# Side-chain replacements in a nanobody against a DUF3783 protein

The target was a DUF3783 domain-containing protein from Eubacteriales.

Target sequence: MAASREKVLYFEPQPSEQTAALKTVLVRMGVRIKNVEAVSAGQTVGFLLNRKGFEPTDETADAPSAPMMVLDGFTEKRLDILLREMKAYGVSVPYKAMVTEHNIGWTLSDLFTELVREHEAMHQ

Starting nanobody, with both chains numbered sequentially as shown: QLQLVESGGGLVQAGGSMRLSCAASGSIVIYTMGWHRQAPGKQRELVAAISPRKTYYDDSVKGRFTISRDNTKNTVYLQMNSLKVEDTAVYYCARLFVSLRGPTYWGQGTQVTVSS

Structure prediction before any mutation:
Amino acid sequence: MAASREKVLYFEPQPSEQTAALKTVLVRMGVRIKNVEAVSAGQTVGFLLNRKGFEPTDETADAPSAPMMVLDGFTEKRLDILLREMKAYGVSVPYKAMVTEHNIGWTLSDLFTELVREHEAMHQ
Amino acid sequence: QLQLVESGGGLVQAGGSMRLSCAASGSIVIYTMGWHRQAPGKQRELVAAISPRKTYYDDSVKGRFTISRDNTKNTVYLQMNSLKVEDTAVYYCARLFVSLRGPTYWGQGTQVTVSS
């Protein structure tokens, strides 16, 4: 059986009812999940994903103030399925990003800051 | 609706230099801006990006291309040095989003042709 290459970094400031539902969706789809701790918010996305070339740092940073997801290894078809399943299970995580060559070197904290900025600009 | 207009493209000999400009219709100060290129028969690919805190360069252009911005003129630049025939493409300025399935706002593109 081939292991899925899809992975989700998930951060939440505190546990909520949707956490179990989200994990159910990810398990059903065979998607790996990593729960990120607040102390790791200063680490890069690449390090948190265990990507080659990304080493841990001593950098600290403010943790995200809301739940966020960072997605790696999804095709468009698999992403469509994930979003439909999340909606069907009542899961809403408004701050989501796909890993790119551009953002993989950002800290989780910086990525969250940009997601908030973008969300505010889109919803004035 | 942010509008982006590229300029500065044209014909240049290999080894030469060229600077592309991208004028935005509004403030770009808080945005991530990028330059992409699309060669004939290929997919559009990100070449360089600039955000308030970080820059990015594709490995194929690192050391030869420099992205910069002038926030008072709402303009993004791509300085291209040591040009190669392989750099021939239509170059597009873009406003990039990191949000999942966020829109990308594109300019019209400017042709860069590098002759040997």

Every structure and outcome described here was computed, and none was measured.

1. The replacements I28→R + Y31→S changed two residues in the binder's CDR1, neither of which had a steady hold on the target. The pair was predicted to stabilize the complex and became the template, the design on which further trials were built. S31 formed a hydrogen bond to target E114, while R28 remained free. Binder R95 gained a salt bridge to target E118, and binder I30 left target R117. A small hydroxyl side chain may suit the nearby carboxylate, although neither replacement was tested alone.

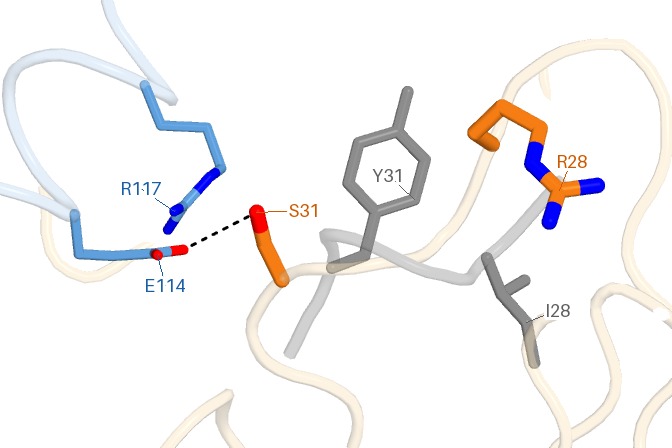
I28→R + Y31→S near target E114 and R117, with old side chains gray, new ones orange and target residues blue. Dashes in these pictures mark polar contacts in a single prediction; the description keeps to bonds found in a majority of the models.

2. In CDR3, L96→T + S99→K replaced a leucine that grazed target H102 and E118, and a serine that hydrogen-bonded to target E118 through both backbone and side chain. Predicted affinity was lower. T96 made no lasting contact, and binder L46 lost target H102. K99 kept only the backbone bond and lay against target M122. Either the lost leucine or the lost hydroxyl could have been responsible.

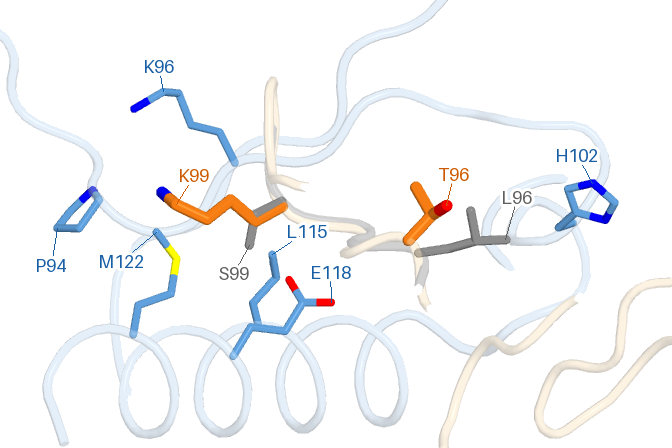
L96→T + S99→K beside target H102, E118 and M122.

3. L100→I reshaped a CDR3 side chain nestled among target L71, L79, K96, A97 and M98. It was predicted to be tolerated, and the template stayed as it was. Isoleucine exchanged target L71 for L83 and preserved a backbone hydrogen bond to target K96. Binder V98 gained a backbone bond to target M98, while binder R95 lost its salt bridge. This largely hydrophobic pocket apparently accepted either branching pattern.

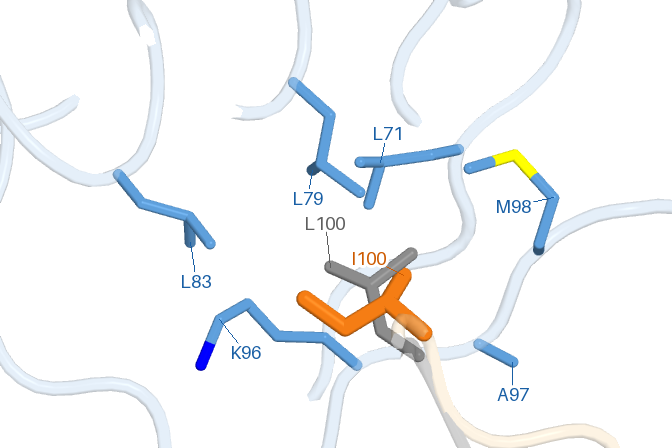
L100→I among target L71, L79, L83 and M98.

4. Y56→D + V98→L altered a CDR2 tyrosine that lay on target E101 and H102, hydrogen-bonding to the former, and a CDR3 valine surrounded by target W106, L111, E114 and L115. The variant was predicted to bind worse. D56 hydrogen-bonded to target H102 but lacked the ring's packing, and L98 lost target L115. Less aromatic surface, a poorer fit for the longer leucine, or both may explain the result.

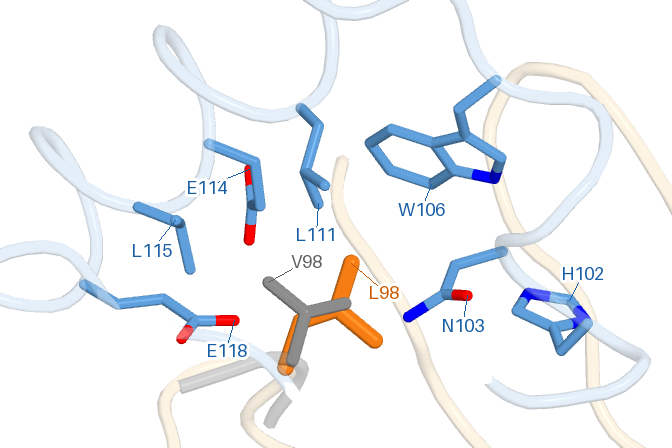
V98→L with target W106, L111, E114 and L115.

5. R53→K exchanged a CDR2 arginine that formed salt bridges with target E59 and D110. Predicted affinity was essentially unchanged, and the template kept arginine. Lysine paired only with target D110, suggesting that the bridge to target E59 added little.

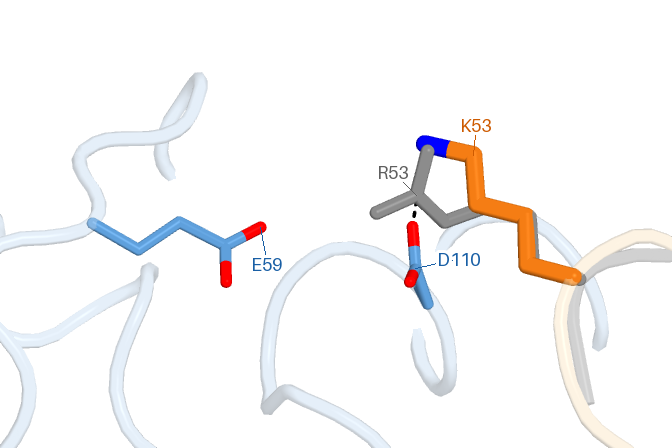
R53→K near target E59 and D110.

6. I30→V + S99→R combined a CDR1 position that had no steady partner with the serine bonded to target E118. The pair was predicted to be tolerated but was not carried forward. V30 stayed uninvolved, while R99 kept the backbone bond and rested along target E118 and M122. Binder R95 again lost its salt bridge. The serine hydroxyl thus seemed dispensable, perhaps because new packing compensated.

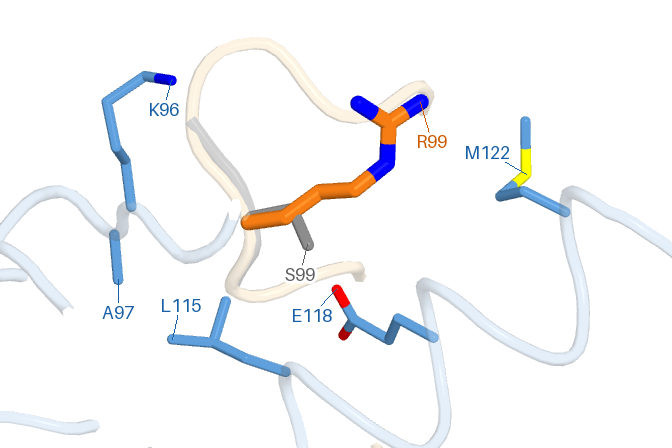
S99→R beside target E118 and M122.

7. S31→N + L100→I changed the serine bonded to target E114 and the leucine in the pocket around target L79. The design was predicted to bind about as well as the template, which was retained. N31 touched target E114 without a hydrogen bond, and I100 repeated its contacts from trial 3. The serine's bond was apparently not essential in this combination.

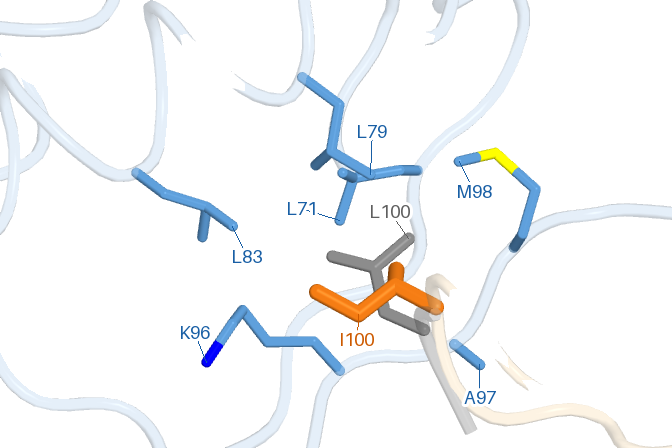
L100→I with target L79, L83, K96 and M98.

8. Y56→N + S99→W removed the ring lying on target E101 and H102 and enlarged the serine next to target E118. Together they were predicted to destabilize the complex. N56 gave up the tyrosine's partners for a hydrogen bond to target W106, while W99 spread over target L115, H119 and M122. As in trial 4, losing the tyrosine was a plausible cause, but the bulky tryptophan could also have contributed.

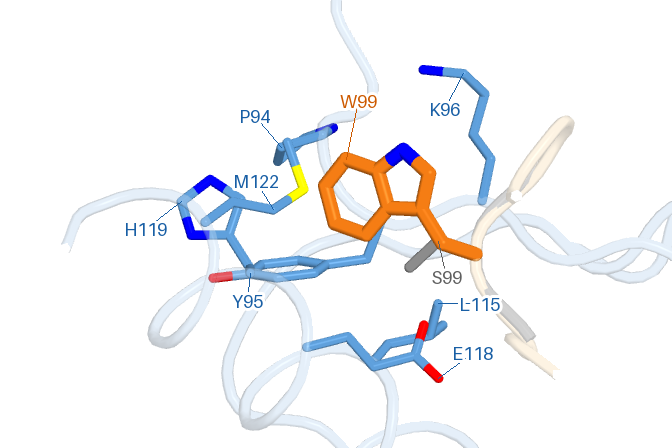
S99→W among target L115, E118, H119 and M122.

9. L96→N put a polar amide in place of the leucine that brushed target H102 and E118. The replacement was predicted to be damaging. N96 only skimmed target E118, and binder V98 lost contact with target L115. Despite its slight direct contact, the leucine may have helped hold CDR3 in position, which would also fit trial 2.

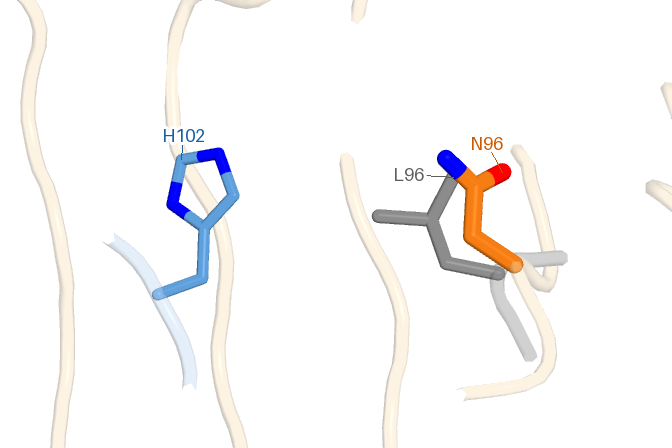
L96→N near target H102.

10. V98→Y + R101→S changed the valine enclosed by target W106, L111, E114 and L115, along with a CDR3 arginine that bridged to target E76 and D80 and leaned on target L79. Predicted affinity was far lower. The complex could not be modelled reliably, so no new contacts could explain the drop. Crowding by tyrosine and loss of the salt bridges were both reasonable suspects.

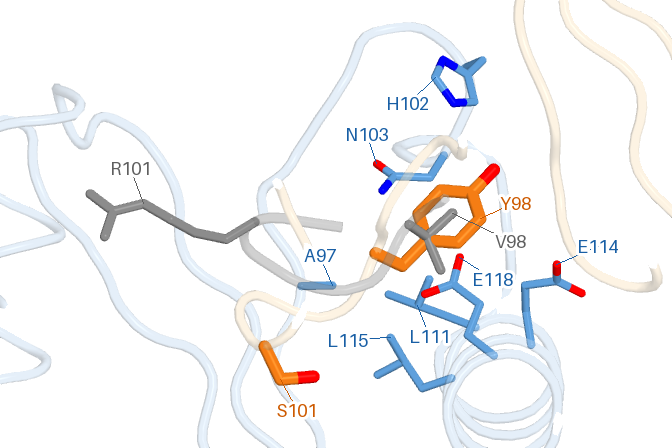
V98→Y + R101→S, shown with target L111, E114, L115 and E118.

11. F97→L replaced a CDR3 ring that rested against target E118 and M122. This design was predicted to bind worse. Leucine reached only target E118, and both the binder's S31 hydrogen bond and its R95 salt bridge disappeared. The broader ring probably supplied packing that also steadied neighbouring interactions.

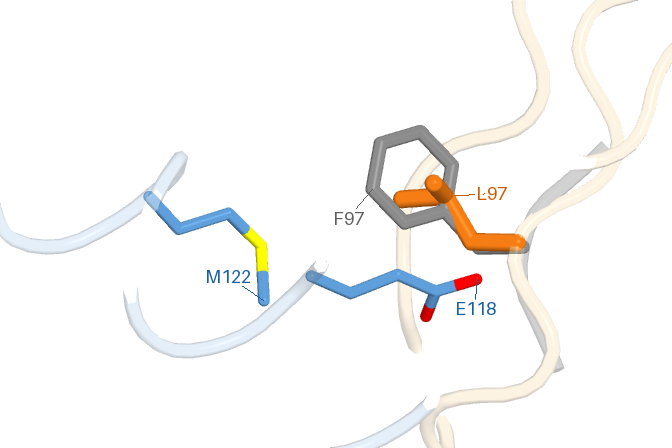
F97→L beside target E118 and M122.

12. T32→H + R95→Y altered a CDR1 threonine in light contact with target H102, W106 and E114, and the CDR3 arginine paired with target E118. The combination was predicted to be damaging. H32 pressed against target W106 and E114, and Y95 hydrogen-bonded to target E114. Binder P52 took over from binder K54 on target W106. The contacts gave no clear explanation, since the R95 bridge had been lost before without penalty.

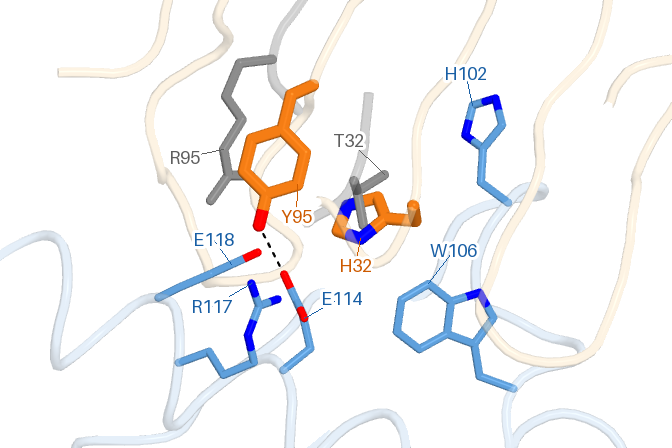
T32→H + R95→Y near target W106, E114 and E118.

13. R53→K + R101→M changed one arginine paired with target E59 and D110 and another paired with target E76 and D80. Predicted affinity fell. K53 held on to target D110, but M101 lost both bridges and merely grazed target M122. Binder F97 and S99 also gave up contacts. Because R53→K alone had been neutral, the likely cause was removing the positive charge that faced target E76 and D80.

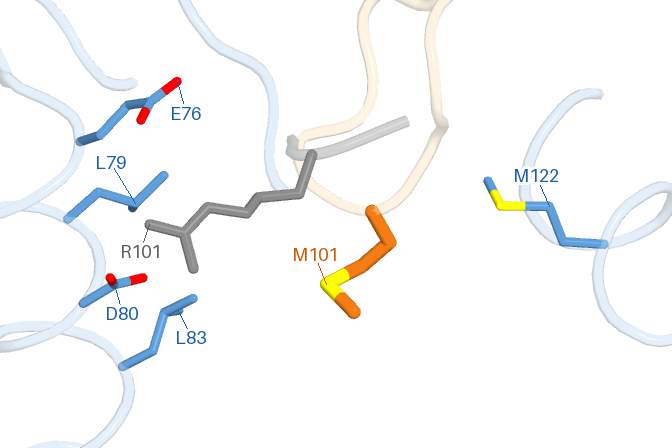
R101→M with target E76, L79, D80 and M122.

14. K54→Y replaced a CDR2 lysine that lay against target W106. It was predicted to be advantageous and entered the template. Tyrosine covered target W106 and D110 and formed hydrogen bonds to target D110 and the backbone of target T107. Its ring and hydroxyl seemed well matched to an aromatic surface with a polar rim.

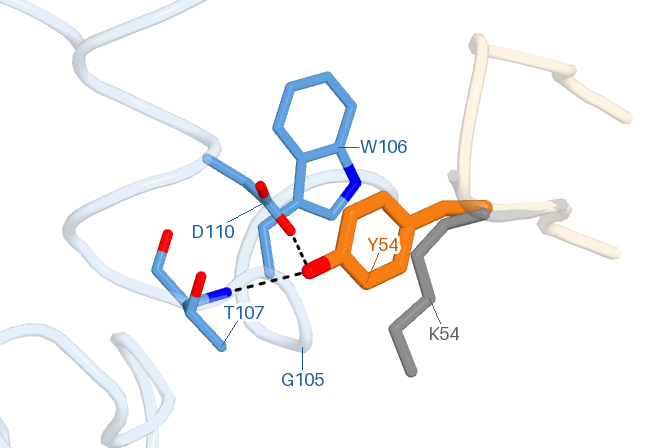
K54→Y beside target W106, T107 and D110.

15. Y54→W + R101→E exchanged that tyrosine, with its contacts to target W106, T107 and D110, and reversed the charge facing target E76 and D80. The variant was predicted to bind far worse. W54 retained only the packing against target W106. E101 found target K96 but abandoned the acidic pair. Lost hydrogen bonds and charge repulsion may both have mattered, though their shares could not be separated.

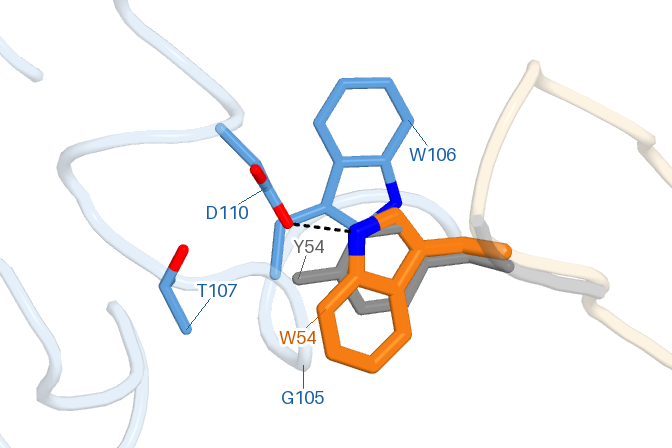
Y54→W near target W106, T107 and D110.

16. L96→N + L100→R replaced the leucine that brushed target H102 and E118 and the one now seated among target L71, L79, L83, K96 and M98. The pair was predicted to destabilize the complex severely. N96 again just skimmed target E118. R100 lost the pocket and the backbone bond to target K96, scarcely reaching target M98, and binder R101 lost target D80. The drop exceeded that of L96→N alone on the earlier template, suggesting that the hydrophobic pocket could not accommodate a long, charged side chain.

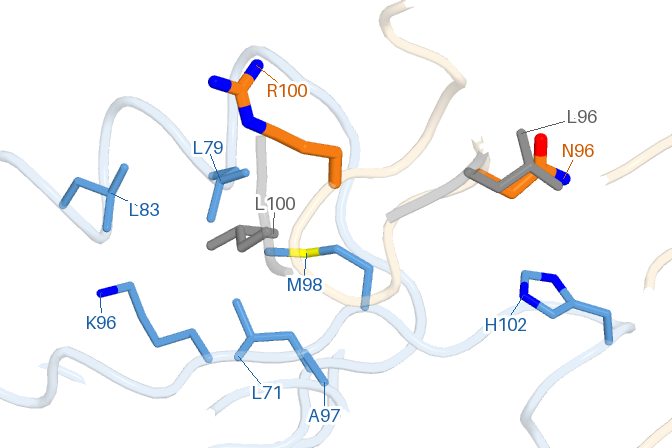
L96→N + L100→R with target L79, L83, M98 and H102.

17. T32→I + L100→I changed the threonine lightly touching target H102, W106 and E114, and the leucine in the pocket around target L79. Predicted affinity was higher, and both replacements were kept. I32 settled against all three of the threonine's neighbours, and I100 sat as in trial 3. Binder V29 met target R117, and binder V98 gained the backbone bond to target M98. Since L100→I had been neutral on the earlier template, fuller hydrophobic packing at position 32 was the likelier cause, although T32→I was never tried alone.

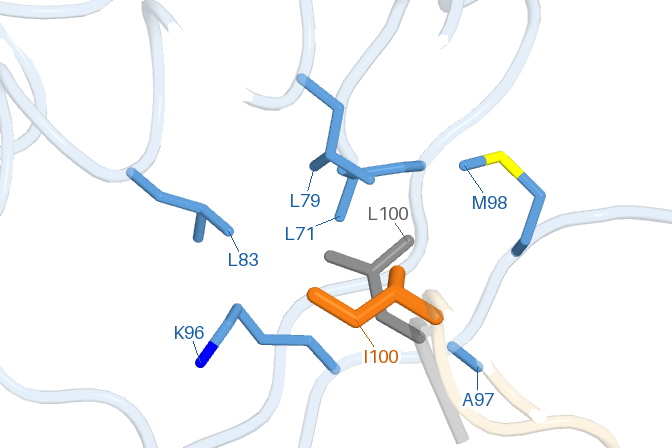
L100→I among target L79, L83, A97 and M98.

The best design came from trial 17. It carried I28→R + Y31→S + T32→I + K54→Y + L100→I and was predicted to bind far better than the starting nanobody, with a confidently modelled interface.

Final sequence: QLQLVESGGGLVQAGGSMRLSCAASGSRVISIMGWHRQAPGKQRELVAAISPRYTYYDDSVKGRFTISRDNTKNTVYLQMNSLKVEDTAVYYCARLFVSIRGPTYWGQGTQVTVSS

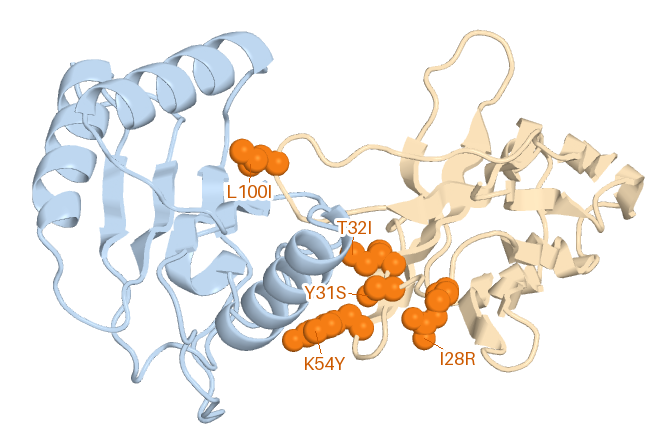
The final complex, with the target pale blue, the binder pale orange and side chains that differ from the start as orange spheres.

Against this target, the predictions favored a CDR3 that combined hydrophobic packing with a well-placed charge. That meant leucine or isoleucine at binder position 100 for the pocket around target L79 and M98, and arginine at 101 for target E76 and D80. Binder L96 and F97 were worth keeping. So, apparently, was V98, although larger residues there were tried only in pairs.

In the other loops, the predictions favored tyrosine at binder position 54 for target W106, T107 and D110, and accepted arginine or lysine at 53 for target D110. Paired replacements also pointed to isoleucine at binder position 32, tyrosine at 56 and a small polar residue at 31.

The binder changes to avoid were a polar residue at 96, a smaller side chain at 97, arginine at 100 and, most likely, any loss or reversal of the positive charge at 101.